User: The target is bacterial arsenate reductase.

Target sequence: MPLTVTLYHNNRCSKSRAALSLLQVRGVKTKVVDYLHSPPSFDELQSIFEKLGAESPRVMMRVKDDLYCELGLDNPDLSNDDLLRAVAEHPKLLERPIVVSGDKAAIGRPLENIEALL

Starting nanobody, numbered sequentially: DVQLVESGGGLVQPGGSLRLSCAASGRTSDIDAVGWFRQAPGKAREFVVAIIFDRGTLDAVSLEGRFTISRDNAKNTVYLQINSLRPEDTAVYYCASSDDDEFTESSVARKMDYWGQGTLVTVSS

A model of the two together, with the target as the first chain:
């Protein structure tokens, strides 16, 4: 049975549009989450983080944005849960695109990370 | 990785014009935006203008329309046209590229992933 992947998507982002196009061209059944208007919960963000297999939630955050700086999120004393709560409270902090497929996830920067997941 | 090489700098007289080039190579398909910055001696680097490839330009508010950015997609080259040159335009001019197309004047420098080596523009007094 083909797996449905989830794409965390912002249509204003060129990389996010490229990820959607790749999934469509490959015929992958895709649930598209407009995360700015349907924000992922803290638990959903925790699940994404675990599936990414990264050391820090910062990999899934837009760490160069003004909001990240204004909220002081570069503080090394912040826990992973503190960072994920910040993304839950401020969905625009979420790096995009993110594709979740089963128990794995990838950030499409570069797009080849998503290709490797397929 | 992306490599950026600026060219076109030199010595010019006040009131003149100059066109700088920023040639990109490497993973150029990842580039969403190119920006120009400048740094005068003893001063902080400042933003001049950027082109966001699928949206348009972002200009520094304080500059008086004397700086125009353009793109030649076929040559992977972005240009900075500087008109009505003044002695205070003397600076090293840098191009930089970003794989992100969402930024503001306040975030643009932080968003740049790759930087060129710079090209010196000297406006005689």
């Amino acid at each position: 049975m083909p797996l449905t992947v989830t794409l965390y998507h912002n249509n204003r982002c060129s990389k996010s549009r490229a990820a959607l196009s790749l999934l469509q061209v490959r015929g992958v059944k895709t649930k598209v989450v407009d995360y700015l208007h349907s924000p992922p919960s803290f638990d959903e963000l925790q699940s994404i983080f675990e599936k990414l297999g990264a050391e820090s939630p910062r990999v899934m955050m837009r760490v160069k944005d003004d909001l990240y700086c204004e909220l002081g999120l570069d503080n090394p004393d912040l826990s992973n849960d503190d960072l994920l709560r910040a993304v839950a409270e401020h969905p625009k902090l979420l790096e995009r695109p993110i594709v979740v497929s089963g128990d794995k996830a990838a950030i499409g920067r570069p797009l080849e990370n998503i290709e490797a997941l397929l | 990785d992306v490599q950026l090489v600026e060219s076109g700098g030199g010595l010019v007289q006040p009131g003149g014009s100059l066109r700088l080039s920023c040639a990109a190579s490497g993973r150029t398909s990842d580039i969403d935006a190119v920006g120009w910055f400048r740094q005068a001696p003893g001063k902080a680097r400042e933003f001049v203008v950027a082109i966001i490839f699928d949206r348009g330009t972002l200009d520094a508010v304080s500059l008086e329309g004397r700086f125009t950015i353009s793109r030649d997609n076929a040559k992977n080259t972005v240009y900075l046209q500087i008109n009505s040159l003044r002695p205070e335009d003397t600076a090293v001019y840098y191009c930089a590229s970003s794989d992100d197309d969402e930024f503001t004047e306040s975030s643009v420098a932080r968003k740049m992933d790759y930087w060129g080596q710079g090209t010196l523009v000297t406006v005689s007094s």

Model: All structures and binding outcomes here are computational estimates, and none has been measured.

User: What does the first step, S106L/R110H in the binder's CDR3, do?

Model: The modelled interaction gets weaker than in the starting design, which remains the reference. S106 loses its hydrogen bond to target D66. H110 still bonds to the backbone of target K64, but lacks arginine's salt bridge to D66 and its packing against C69. Either replacement could be responsible.

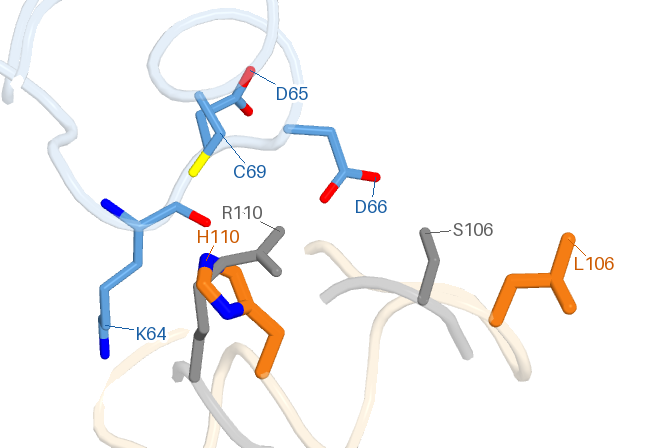
S106L/R110H near target K64, D66 and C69, with old side chains gray, new ones orange and target residues blue. Dashes in these pictures mark polar contacts in a single prediction; the discussion ignores those that don't recur across predictions.

User: What about D100G/E102I, also in CDR3?

Model: It is predicted to bind far worse, with no reliable pose. In the reference, both acids form salt bridges with target R62 and R96, and E102 hydrogen-bonds to N10. Stripping both charges from beside these arginines is a plausible cause.

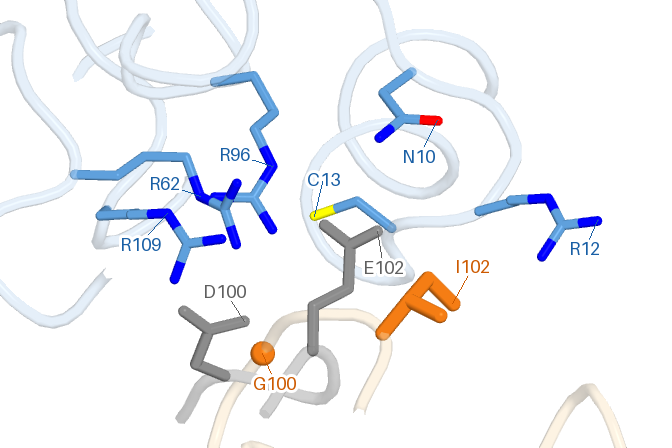
D100G/E102I beside target N10, R62 and R96.

User: And D99Y in the same loop?

Model: It scores below the reference. D99 makes backbone hydrogen bonds to target K15 and R109, plus a salt bridge to R109. Tyrosine keeps only the backbone bond to R109, suggesting that a bulky neutral ring suits this basic spot poorly.

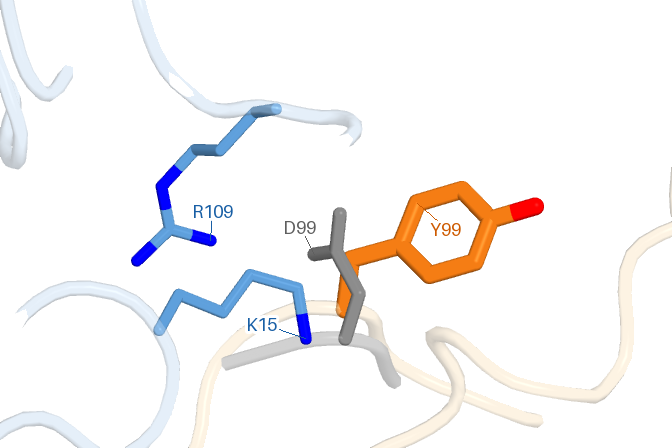
D99Y with target K15 and R109.

User: How does R110D fare?

Model: Predicted binding is worse. Arginine's links to target K64, D66 and C69 shrink to a glancing contact with K64. Aspartate is short and shares D66's charge, so it cannot restore that salt bridge.

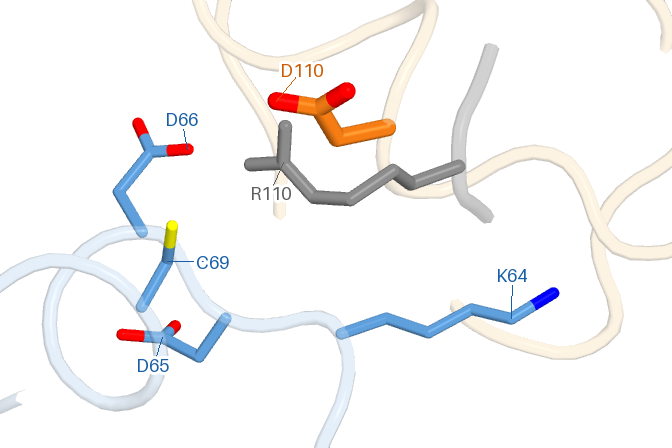
R110D near target K64, D66 and C69.

User: What happens with D32L/D113W?

Model: The modelled interaction gets much weaker, and the binder's placement becomes uncertain. D32 in CDR1 normally bonds to target S14 and pairs with K15, while D113 in CDR3 pairs with K64. Hydrophobic side chains can make none of these bonds, though the two losses cannot be separated here.

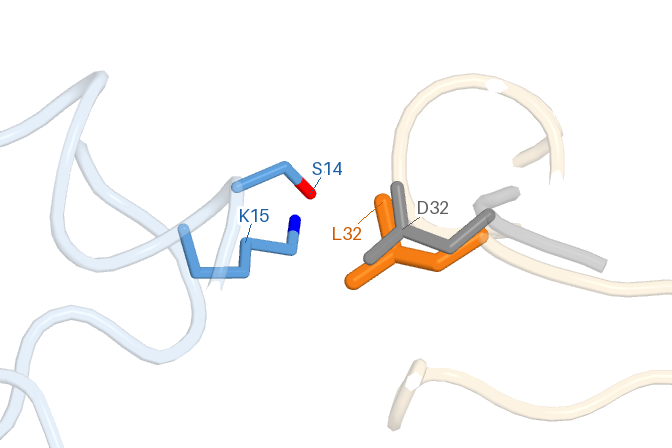
D32L beside target S14 and K15.

User: And D30V/D101S?

Model: This scores far below the reference and yields no dependable complex. D30 in CDR1 bonds to target K15 through its backbone, whereas D101 in CDR3 hydrogen-bonds to both the side chain and backbone of S14. Serine may be a poor substitute for that carboxylate, but valine could also contribute.

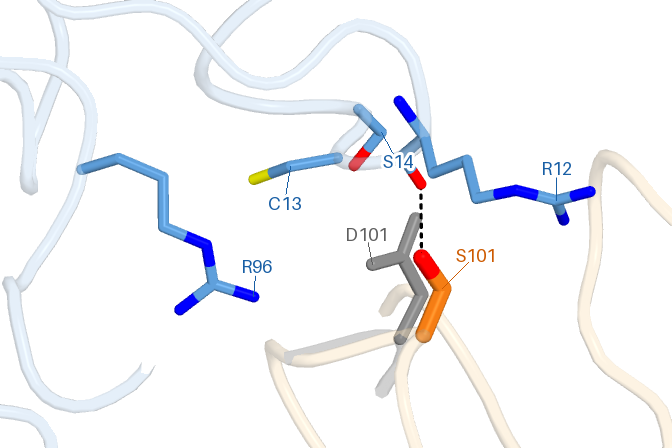
D101S near target C13, S14 and R96.

User: What does R55K/E102D do?

Model: It is predicted to bind better and becomes the reference. K55 in CDR2 preserves arginine's hydrogen bond to the backbone of target R12. The shorter D102 keeps a salt bridge to R62, but loses the bonds to N10 and R96 and sits near the like-charged D65. These contacts do not explain the gain.

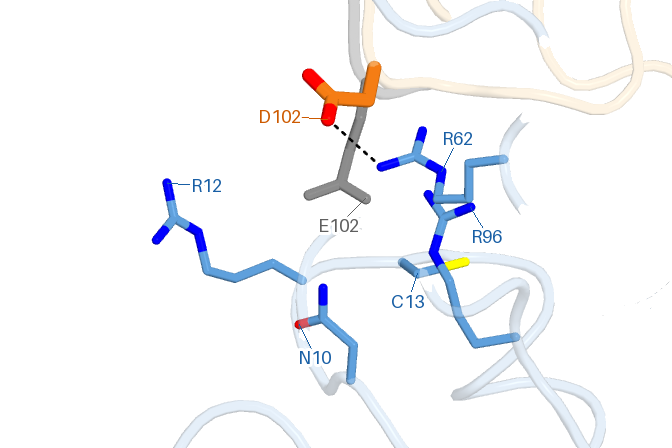
E102D among target N10, R62 and R96.

User: With those carried forward, what about D30S/K111Y?

Model: The modelled interaction gets stronger, making this the new reference. S30 retains the backbone bond to target K15. In CDR3, K111 pairs with target D65 but lies near the positive R62. Y111 instead hydrogen-bonds to R62 and the D65 backbone, while still packing against K64 and D65. Relieving repulsion may help, although neither replacement is tested alone. Target R109 also switches its salt bridge from binder D99 to D100.

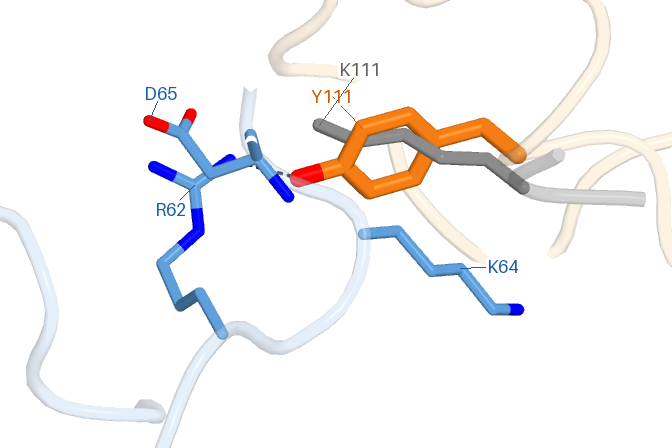
K111Y against target R62, K64 and D65.

User: How about D102L?

Model: It scores above the reference and takes its place. In the previous design, D102 forms salt bridges with target R62 and R96. Leucine gives these up, keeps the backbone bond to R62 and packs against R12 and C13. Nonpolar packing seems more useful here than another charge, perhaps because binder D100 already engages both arginines.

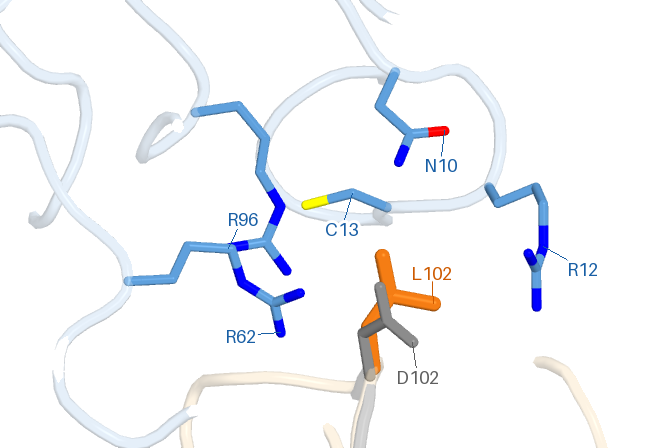
D102L among target R12, C13, R62 and R96.

User: What follows from S30G/D101K?

Model: Predicted binding is far worse, and no convincing pose emerges. Reference D101 packs against target C13 and bonds to S14. Lysine would replace those hydrogen-bond acceptors with a long positive side chain near several arginines. Glycine might also loosen CDR1, where S30 bonds to target K15.

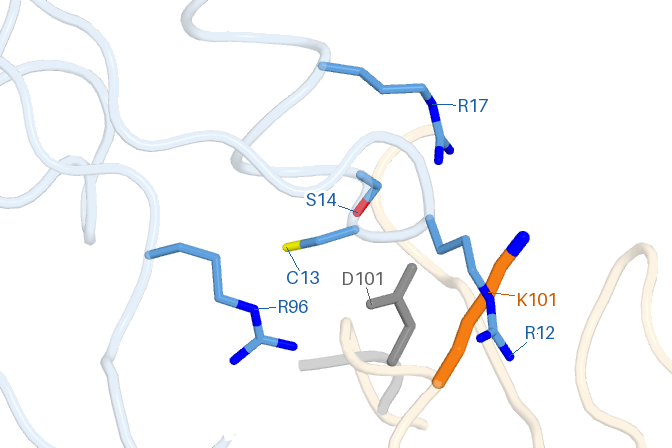
D101K near target C13, S14, R17 and R96.

User: And R110H by itself?

Model: The modelled interaction weakens. Histidine only grazes target K64, losing the bond to its backbone and the salt bridge to D66. Arginine's reach and charge both appear useful.

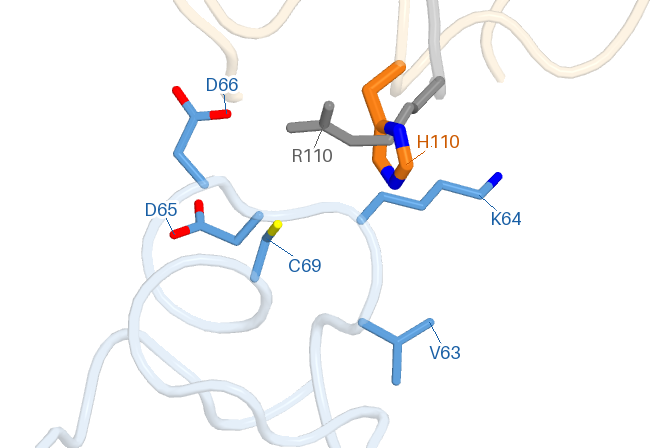
R110H beside target K64 and D66.

User: What does D113S do?

Model: Predicted binding is about the same, so the reference keeps D113. Serine drops the salt bridge to target K64, while binder R110 gains packing against that lysine. The bridge looks dispensable, which casts suspicion on D32L or tryptophan's bulk in the earlier pair.

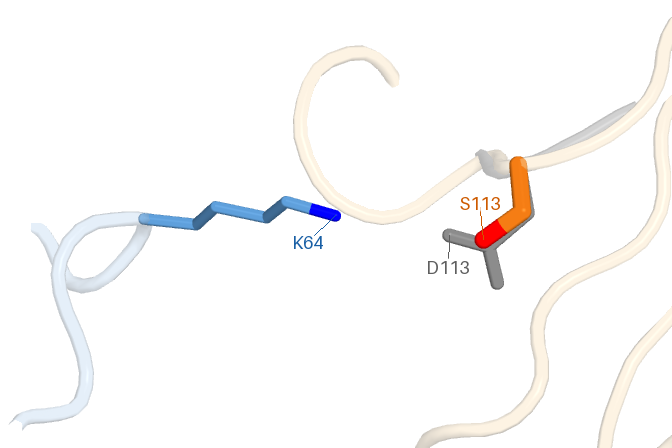
D113S next to target K64.

User: What about D99I/R110S?

Model: It scores far below the reference, without a trustworthy pose. Serine cannot reproduce R110's salt bridge to target D66, and branched isoleucine may disturb D99's backbone bonds to K15 and R109. Other replacements at each position score lower individually, so both may contribute.

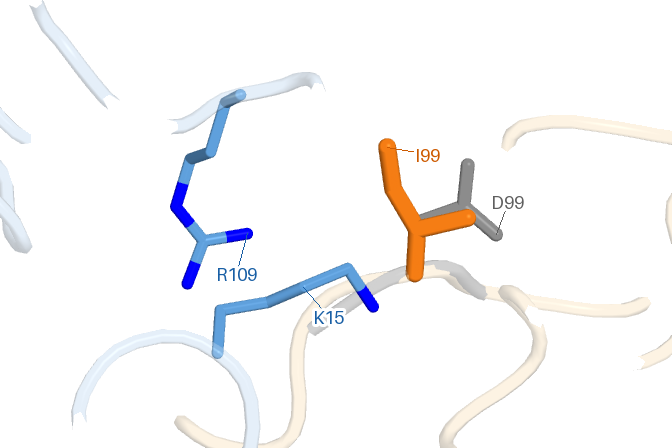
D99I near target K15 and R109, with the variant overlaid on the earlier design's pose.

User: And D54T/D100G?

Model: The modelled interaction gets far weaker, leaving the pose unresolved. D54 in CDR2 pairs with target R17, and D100 with R62, R96 and R109. Neither new residue can form a salt bridge. Both variants containing D100G fare very poorly, but neither isolates it.

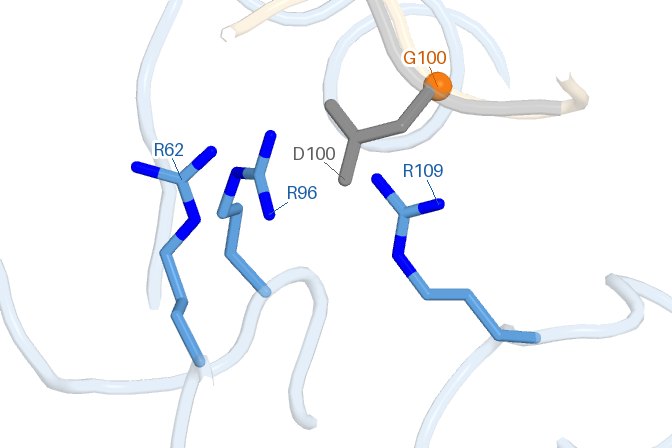
D100G near target R62, R96 and R109, with the variant overlaid on the earlier design's pose.

User: How does R27P/D99A compare?

Model: It is predicted to bind worse. R27 in CDR1 only brushes target E112 in the reference, and proline makes no lasting contact. A99 keeps both backbone bonds to K15 and R109, though binder D101 loses its packing against C13. These small changes do not clearly explain the decline.

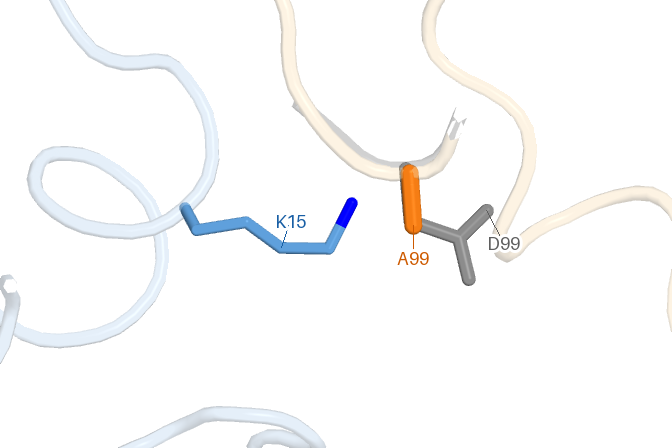
D99A beside target K15.

User: Which design is best overall, and what does this target want?

Model: The best carries D30S/R55K/E102L/K111Y. It scores far above the start and has a confidently predicted interface.

Its sequence: DVQLVESGGGLVQPGGSLRLSCAASGRTSSIDAVGWFRQAPGKAREFVVAIIFDKGTLDAVSLEGRFTISRDNAKNTVYLQINSLRPEDTAVYYCASSDDDLFTESSVARYMDYWGQGTLVTVSS

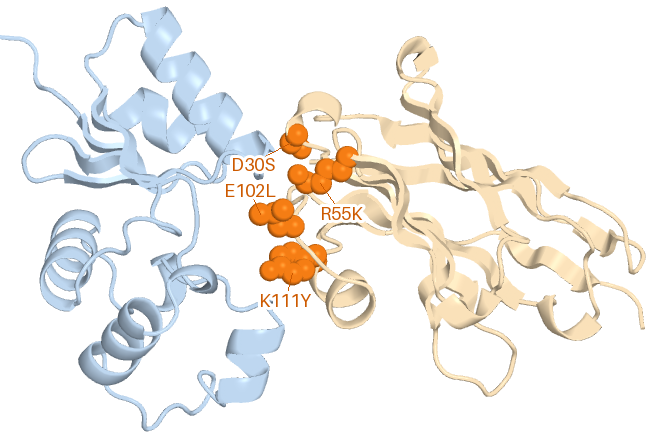
The final complex, with the target pale blue, the binder pale orange and side chains that differ from the start shown as orange spheres.

The predictions favor acidic binder residues facing the target's basic and polar groups: D100 at R62, R96 and R109, D101 at S14, D32 at S14 and K15, and D54 at R17. That evidence comes from paired replacements, so their individual importance is uncertain. Single replacements support keeping D99 near target K15 and R109, and the long, positive R110 at D66.

Charge is not favored everywhere. Binder position 102 prefers leucine against target R12 and C13, and the best design places tyrosine at 111, where it can both pack and hydrogen-bond. It also has S30 and K55 maintaining hydrogen bonds that involve the backbone, while position 113 tolerates serine. The predictions argue against a bulky ring at 99, shorter or acidic side chains at 110, and removing the acids that face the target's arginines and S14.